# Antibody variants against a NifU C-terminal domain-containing protein

The target was NIF system FeS cluster assembly NifU C-terminal domain-containing protein.

Target sequence: MKSRIIQSLEGIRPALQFDGGDVELVVVDEVEKSVTVRLRGACACCPGAQATLEYGVARAIRQAVPEIKEVKAVI

Starting antibody Fv, numbered sequentially along each chain: VH: QVELVQSGAEVKKPGESLKISCKGSGYTFGLHVMGWVRQAPGKGLEWMGEIFIPISDIEYSPSFQGQVTISADKSISTAYLQWSSLKASDTAMYYCARISIKHISFEYWGQGTLVTVSS VL: DIALTQPASVSGSPGQSITISCTGTSSNIRDYNSVSWYQQHPGKAPKLMIYEVSKRPSGVSNRFSGSKSGNTASLTISGLQAEDEADYYCSSYTRSSRQFVFGGGTKLTVL

A model of the two together, with the target as the first chain:
């Protein structure tokens, strides 16, 4: 599970970095099927960060690991 | 400079297949999202779906799921929209647009491809 | 799915300010800053005028501004000019359904 999530995040990172952002993996909860990431750069503190999480990051994770139920961000 | 160039206008009959294209230049095509937007004559804009090219992930609007196929070929920097069997109601202008992941907006638009389906 | 409602038309005189509304829901307007606005002249592709509710792309006049309150986003055009006569569309991304939606469009007439 964790290695597939790492691979999915590596696949999307160049697209985020092009726009001045980034993402890093914080924790994978294999029991609850949840992933916590940290958004870096352009979207540290605004409602745009939540939309970027849902539009880009969560989409990439769910494509690679469909069993993930929740994707969350921390600062 | 970012440029999206679409294939030329099409005149088709009901039941025919069609594949239209959108070639991106002036940026790294494989790092971006390409969306497709329909505009029926005299009507508003409708989001049809998009391809998240970095991971080849495709999302369709519920209104267009099963009606069209979205794809891309990174080697020639081209996105596609295709129908297996056109209907008269498919008569519309079709735009490709690059979607910003960061800003969640349609930041660059192609010139449009007019598709006319009539008997 | 979640509709965005715009007035069918608005009008103003040269030099005036006008506002175009875009009403949606908590899930596509109030709780997110994913609203964008597009200008479309007849026979032309749409052009991005406002993104993230209130931000302007490089090259867009500061006469164009955006805001939101509750479930309603607004595009304001100050100092109206003849070339502002066009169709205007709002758009948002609805997180819960993972869809973009466009408003029905507003025809702006400059009298």
């Amino acid at each position: 599970m964790k290695s597939r999530i790492i691979q999915s995040l590596e696949g999307i990172r160049p697209a985020l970095q092009f726009d001045g952002g980034d993402v890093e993996l914080v924790v994978v909860d294999e029991v609850e099927k949840s992933v916590t990431v940290r958004l870096r750069g352009a979207c540290a503190c605004c409602p745009g960060a939540q939309a970027t999480l849902e539009y880009g990051v969560a989409r990439a994770i769910r494509q690679a690991v469909p069993e993930i139920k929740e994707v969350k961000a921390v600062i | 400079q970012v440029e999206l160039v679409q294939s030329g206008a099409e005149v088709k009959k009901p039941g025919e297949s069609l594949k239209i294209s959108c070639k991106g230049s002036g940026y790294t095509f494989g790092l971006h999202v390409m969306g497709w937007v329909r505009q029926a004559p005299g009507k508003g804009l409708e989001w049809m779906g998009e391809i998240f090219i970095p991971i080849s992930d495709i999302e369709y609007s519920p209104s267009f799921q099963g009606q069209v196929t979205i794809s891309a070929d990174k080697s020639i920097s081209t996105a596609y929209l295709q129908w297996s069997s056109l209907k008269a109601s498919d008569t519309a202008m079709y735009y490709c647009a690059r979607i910003s992941i960061k800003h969640i907006s349609f930041e660059y638009w192609g010139q449009g491809t007019l598709v006319t389906v009539s008997s | 799915d979640i509709a965005l409602t715009q007035p069918a038309s608005v009008s103003g005189s040269p030099g005036q300010s006008i506002t175009i509304s875009c009403t949606g829901t908590s899930s596509n307007i109030r709780d997110y800053n994913s609203v964008s606005w597009y200008q479309q002249h007849p026979g032309k592709a749409p052009k991005l005028m406002i993104y993230e509710v209130s931000k302007r792309p490089s090259g867009v006049s500061n006469r164009f501004s955006g805001s939101k309150s509750g479930n309603t986003a607004s595009l304001t055009i100050s100092g109206l000019q003849a070339e502002d006569e066009a169709d205007y569309y709002c758009s948002s991304y609805t997180r819960s359904s993972r869809q973009f939606v466009f408003g029905g469009g507003t025809k702006l007439t400059v009298l």

All structures and binding outcomes described here were predicted by computer, not measured.

## Heavy-chain Ser56 to Arg

Changing heavy-chain Ser56 to Arg, in CDR-H2, left the ranking about the same. The starting design could not be placed reliably on the target, and in the variant the arginine only grazed target Gln63. The longer side chain apparently found little to hold, and the start remained the working design.

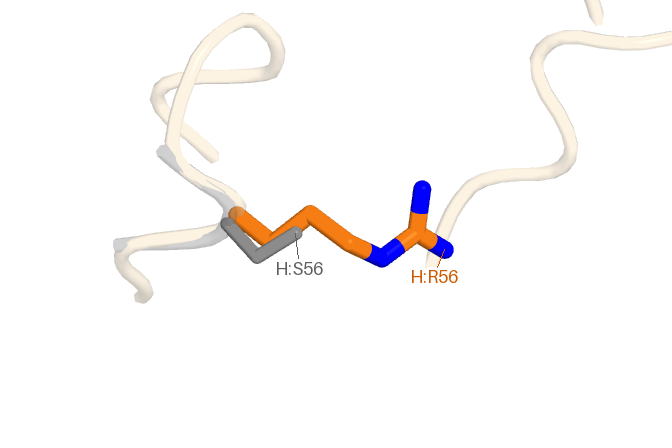
Heavy-chain Ser56 to Arg, with the old side chain in gray and the new in orange; target residues, otherwise blue, are too distant to be drawn. These views use one predicted model apiece and draw its polar contacts as dashes; a bond that most other predictions lack is treated as absent in the text.

## Heavy-chain Glu59 to Asp

The CDR-H2 replacement of heavy-chain Glu59 to Asp ranked level with the working design. It kept the negative charge on a shorter side chain. Neither version had a dependable position on the target, so there were no contacts to interpret, and Glu59 stayed.

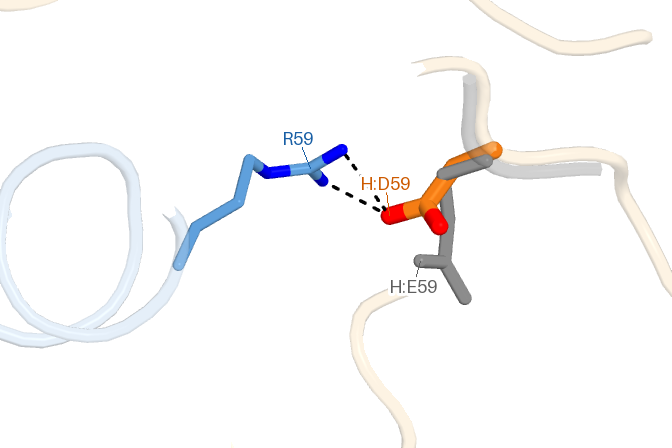
Heavy-chain Glu59 to Asp, with target Arg59.

## Heavy-chain Ile101 to Val

Heavy-chain Ile101 to Val, in CDR-H3, ranked lower and was dropped. Valine keeps the branching of isoleucine but offers less hydrophobic surface. That may have mattered, although the placement of both designs was too uncertain to tie the result to a contact.

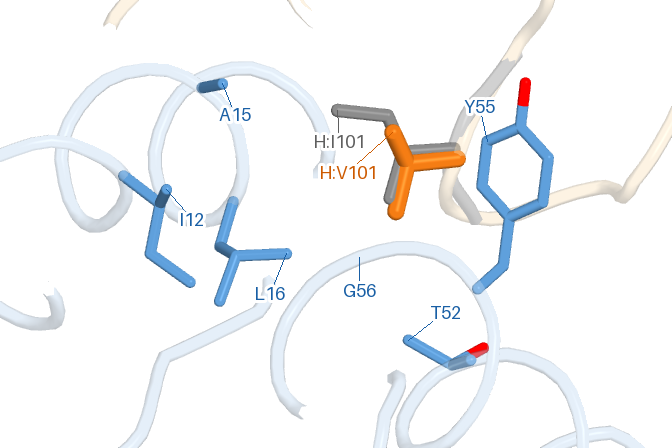
Heavy-chain Ile101 to Val, with target Ile12, Ala15, Leu16, Thr52, Tyr55 and Gly56.

## Light-chain Ser34 to Trp

With light-chain Ser34 to Trp, in CDR-L1, the design ranked far higher. Where the serine version had no trustworthy placement, tryptophan lay against Gln50, Ala51 and Glu54 on a target helix. Alanine's small side chain leaves room for a broad ring, so the indole plausibly covered a patch that serine was too small to span. This variant became the working design.

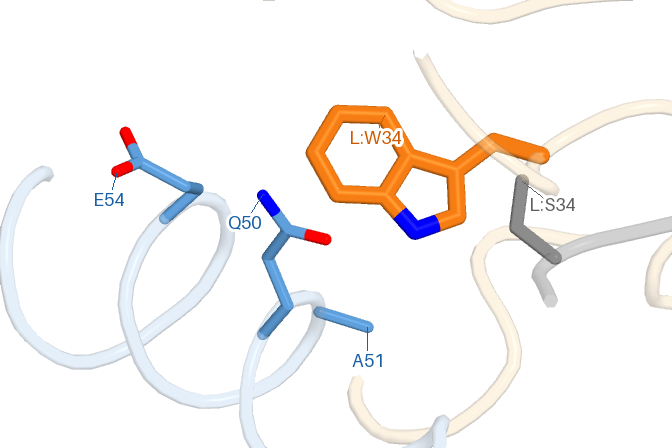
Light-chain Ser34 to Trp, with target Gln50, Ala51 and Glu54.

## Heavy-chain Asp57 to Asn

Heavy-chain Asp57 to Asn, in CDR-H2, ranked higher and was carried forward. Aspartate had rested against target Arg59 and Gln63, forming a salt bridge with the arginine. Asparagine kept both neighbors and exchanged the salt bridge for hydrogen bonds to each. An amide can both donate and accept hydrogen bonds, which may have suited this polar pair, at least in this version of the antibody.

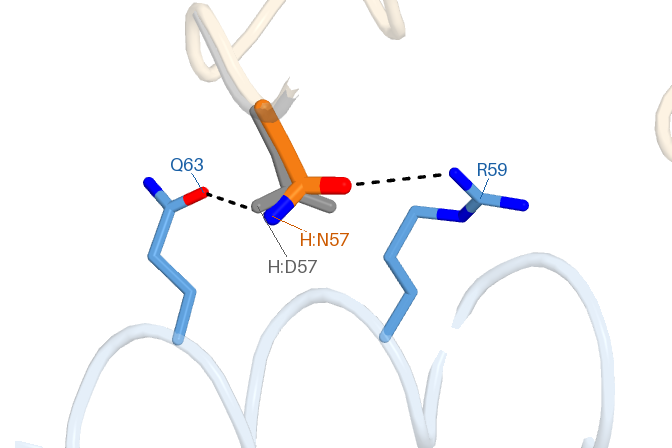
Heavy-chain Asp57 to Asn, with target Arg59 and Gln63.

## Heavy-chain Leu31 to Trp

The ranking hardly moved with heavy-chain Leu31 to Trp, in CDR-H1. Leucine had touched target Pro14, Ala15 and Phe18. Tryptophan kept the proline and phenylalanine but lost the alanine, while heavy-chain Pro54 gained contact with target Ile12. The extra bulk seemed to redistribute the packing without improving it, so Leu31 was retained.

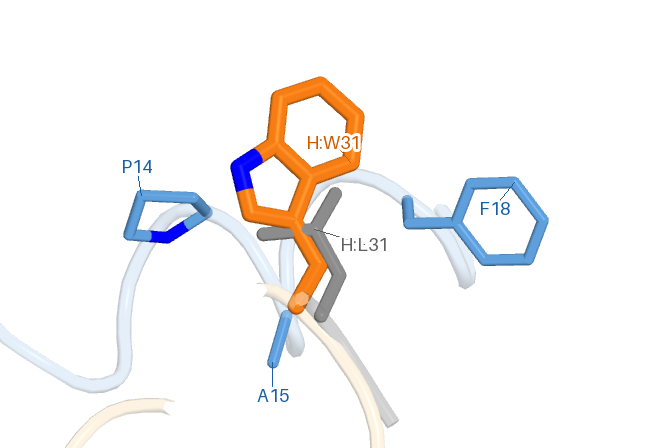
Heavy-chain Leu31 to Trp, with target Pro14, Ala15 and Phe18.

## Light-chain Arg95 to Tyr

The variant carrying light-chain Arg95 to Tyr, in CDR-L3, ranked lower. Arginine had lain alongside target Glu54 and formed a salt bridge with it. Tyrosine still touched the glutamate but offered no opposite charge, the likeliest reason for the decline. Heavy-chain Ile55 also lost contact with target Ile12. The replacement was not kept.

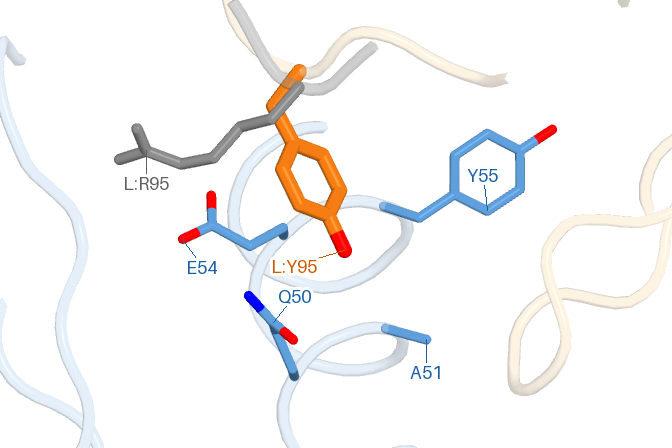
Light-chain Arg95 to Tyr, with target Gln50, Ala51, Glu54 and Tyr55.

## Light-chain Trp34 to Tyr

Light-chain Trp34 to Tyr ranked far lower. Tryptophan had covered target Gln50, Ala51 and Glu54, whereas tyrosine reached only Ala51. A close approach between the like charges of light-chain Arg98 and target Arg62 also disappeared, but any relief did not compensate. Being aromatic was apparently not enough at this CDR-L1 position, and Trp34 stayed.

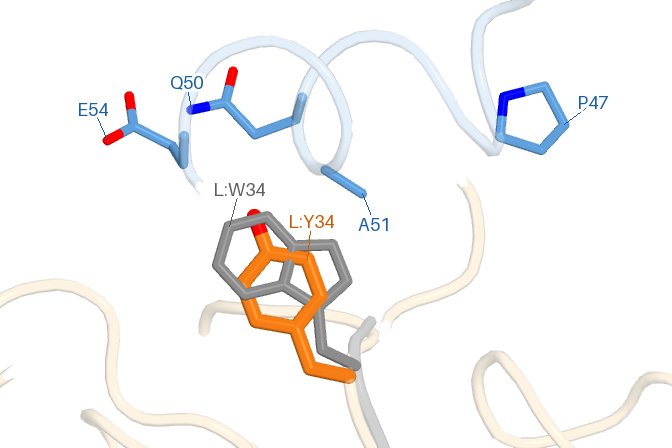
Light-chain Trp34 to Tyr, with target Pro47, Gln50, Ala51 and Glu54.

## Light-chain Tyr93 to Arg

After light-chain Tyr93 to Arg, in CDR-L3, the design ranked much as before. Both side chains leaned on target Tyr55, a reasonable result because arginine's flat, charged end can also lie against an aromatic ring. Heavy-chain Glu59 gained packing and a salt bridge with target Arg59, and heavy-chain Phe52 traded target Gly56 for Ala15. These shifts brought no net benefit, and Tyr93 was kept.

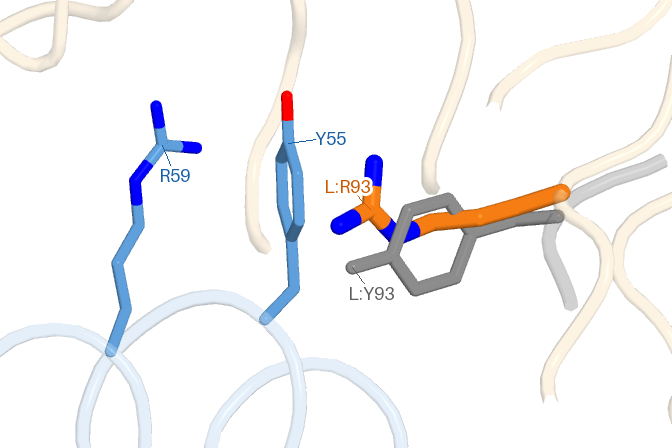
Light-chain Tyr93 to Arg, with target Tyr55 and Arg59.

## Light-chain Trp34 to Val

Light-chain Trp34 to Val ranked lower and was set aside. Valine gave up target Gln50 and Glu54 and only brushed Ala51. Light-chain Tyr32 shifted from target Gln50 to Ala51, and heavy-chain Lys102 reached target Ala42, while heavy-chain Leu31 and Ile55 lost target Ala15 and Ile12, respectively.

Valine cost less than the larger tyrosine had, so size alone did not order the results. The indole's particular shape probably mattered, and the new contacts elsewhere may have softened its loss here.

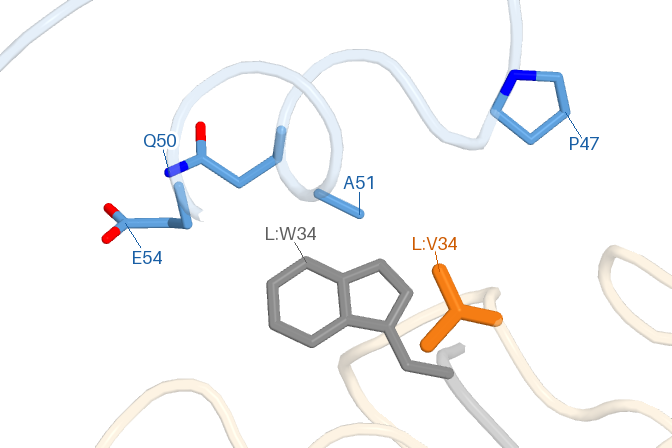
Light-chain Trp34 to Val, with target Pro47, Gln50, Ala51 and Glu54.

## Heavy-chain Ile99 to Ser

Heavy-chain Ile99 to Ser, in CDR-H3, made no clear difference in rank. Isoleucine had pressed against target Tyr55; serine stayed in contact and added a hydrogen bond. However, heavy-chain Asn57 lost its hydrogen bond to target Arg59, light-chain Phe100 lost contact with target Tyr55, and heavy-chain Phe52 moved from target Gly56 to Ala15. Gains and losses may have canceled, and Ile99 remained.

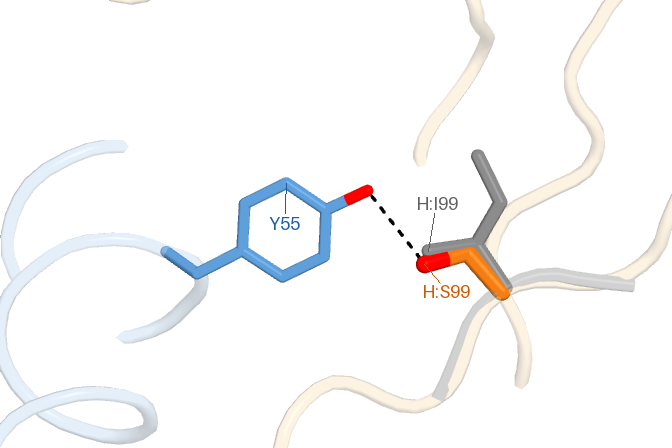
Heavy-chain Ile99 to Ser, with target Tyr55.

## Light-chain Asn28 to Val

The CDR-L1 variant light-chain Asn28 to Val ranked alongside the working design and was not adopted. Neither residue made lasting contact with the target, which probably explained why exchanging a polar side chain for a hydrophobic one mattered so little.

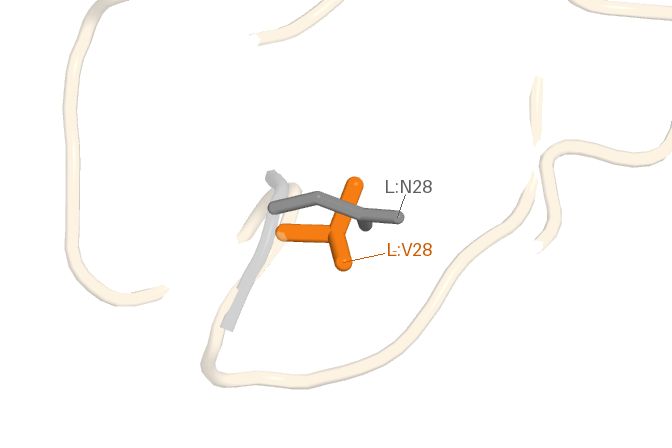
Light-chain Asn28 to Val, with no target residue near enough to be drawn.

## Heavy-chain Glu50 to Tyr

With heavy-chain Glu50 to Tyr, in CDR-H2, the design ranked far lower. Glutamate had sat against target Tyr55, hydrogen-bonded to it and formed a salt bridge with target Arg59. After the replacement, the antibody could no longer be positioned with confidence. A bulky neutral ring presumably could not stand in for a carboxylate linking residues a helical turn apart. Glu50 was retained.

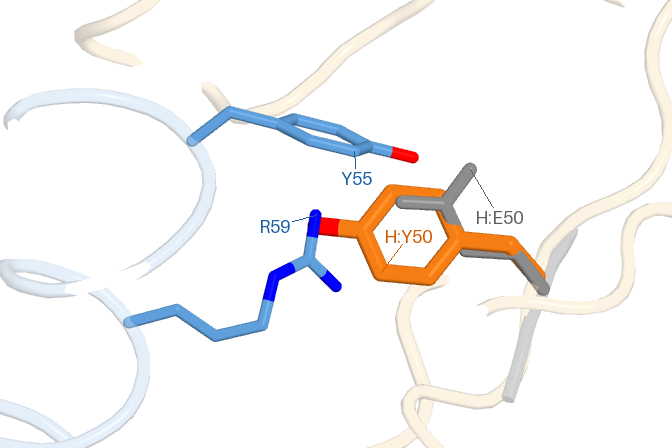
Heavy-chain Glu50 to Tyr, with the variant laid onto the earlier design's pose beside target Tyr55 and Arg59.

## Light-chain Arg95 to Lys

Light-chain Arg95 to Lys left the rank essentially unchanged. Lysine reproduced both arginine's packing against target Glu54 and its salt bridge. Together with the decline for tyrosine, this suggested that positive charge mattered more here than the exact side chain. The working design kept Arg95.

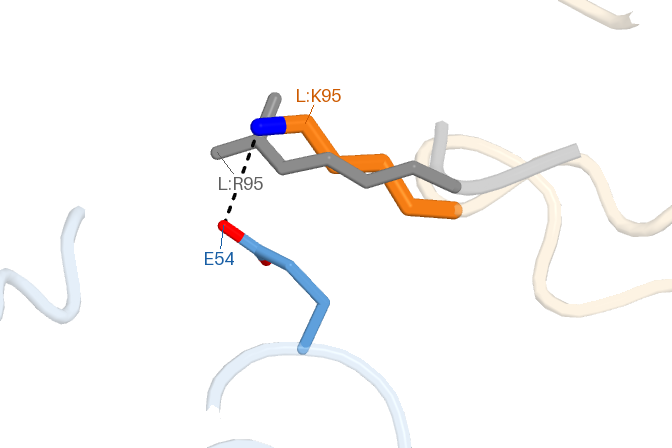
Light-chain Arg95 to Lys, with target Glu54.

## Light-chain Asp31 to Asn and Phe100 to Ile

Made together, light-chain Asp31 to Asn and light-chain Phe100 to Ile ranked higher, and both entered the working design. Position 31, in CDR-L1, had no persistent target contact in either form. At position 100, in CDR-L3, isoleucine touched target Tyr55 as phenylalanine had. The smaller side chain might have fitted more comfortably, but the contacts did not explain the gain, and this variant alone could not assign it to either replacement.

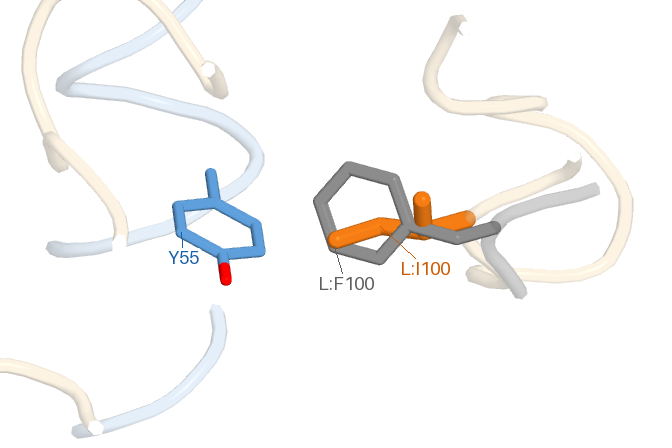
Light-chain Phe100 to Ile, with target Tyr55.

## Heavy-chain Asn57 to Asp and light-chain Asn31 to Asp

Combining heavy-chain Asn57 to Asp with light-chain Asn31 to Asp gave a variant that ranked about the same. Heavy-chain residue 57 stayed against target Arg59 and Gln63, swapping a hydrogen bond to the glutamine for a salt bridge to the arginine. Light-chain residue 31 still had no steady partner on the target. Neither reversal was adopted, but their being tolerated pointed to light-chain Ile100 as the likelier source of the preceding gain.

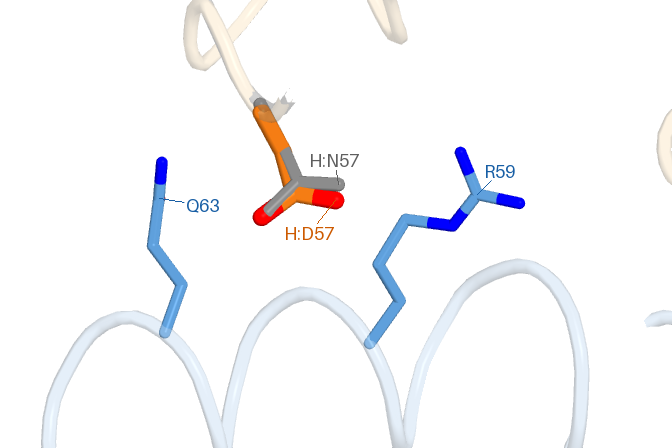
Heavy-chain Asn57 to Asp, with target Arg59 and Gln63.

## Heavy-chain Asn57 to Asp

On its own, heavy-chain Asn57 to Asp also ranked level with the working design. Aspartate kept contact with target Arg59 and formed the salt bridge, but lost the packing and hydrogen bond with target Gln63. Asparagine's earlier advantage therefore seemed to depend on the rest of the antibody. Asn57 stayed in place.

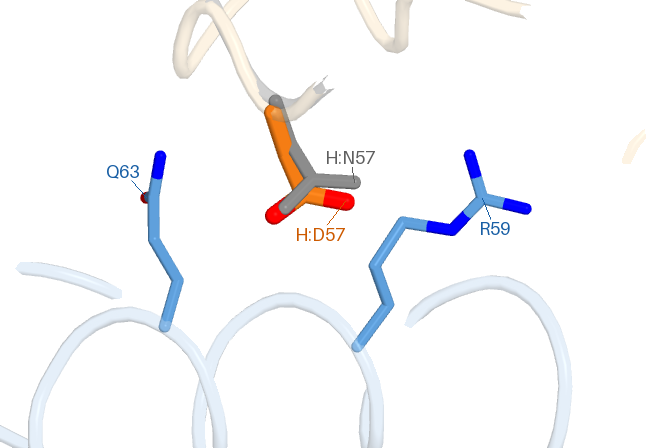
Heavy-chain Asn57 to Asp, beside target Arg59 and Gln63.

## The resulting design and what this target wanted

The best design overall combined heavy-chain Asp57 to Asn with light-chain Asp31 to Asn, Ser34 to Trp and Phe100 to Ile. It ranked far higher than the start and had a confidently predicted interface.

Final sequence: VH: QVELVQSGAEVKKPGESLKISCKGSGYTFGLHVMGWVRQAPGKGLEWMGEIFIPISNIEYSPSFQGQVTISADKSISTAYLQWSSLKASDTAMYYCARISIKHISFEYWGQGTLVTVSS VL: DIALTQPASVSGSPGQSITISCTGTSSNIRNYNWVSWYQQHPGKAPKLMIYEVSKRPSGVSNRFSGSKSGNTASLTISGLQAEDEADYYCSSYTRSSRQIVFGGGTKLTVL

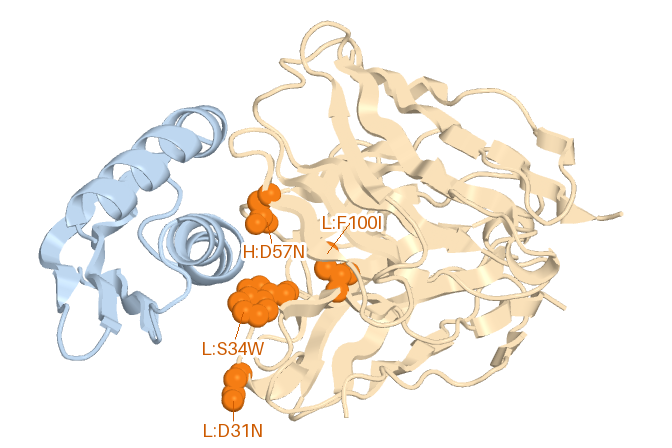
The whole final complex, with the target in pale blue, the antibody in pale orange and side chains that differ from the start as orange spheres.

The predictions favored a binder built around the helical surface bearing target Tyr55. That ring was surrounded by heavy-chain Ile99, Ile101 and Ile104 and light-chain Tyr93 and Ile100. Isoleucine was preferred to valine at heavy-chain 101, and probably to phenylalanine at light-chain 100, whereas heavy-chain 99 tolerated serine and light-chain 93 tolerated arginine. Nearby, light-chain 34 called for tryptophan, the only residue tried there that was seen to span target Gln50, Ala51 and Glu54.

They also favored complementary charges: glutamate at heavy-chain 50, linking target Tyr55 and Arg59, and arginine or lysine at light-chain 95, opposite target Glu54. Heavy-chain 57 suited asparagine, with aspartate comparable in the final design. At heavy-chain 31, leucine was enough for the hydrophobic patch at target Pro14 and Phe18.

The changes to avoid, according to the predictions, were putting tyrosine in place of heavy-chain Glu50 or light-chain Arg95, trimming heavy-chain Ile101, and exchanging light-chain Trp34 for a smaller side chain, even an aromatic one.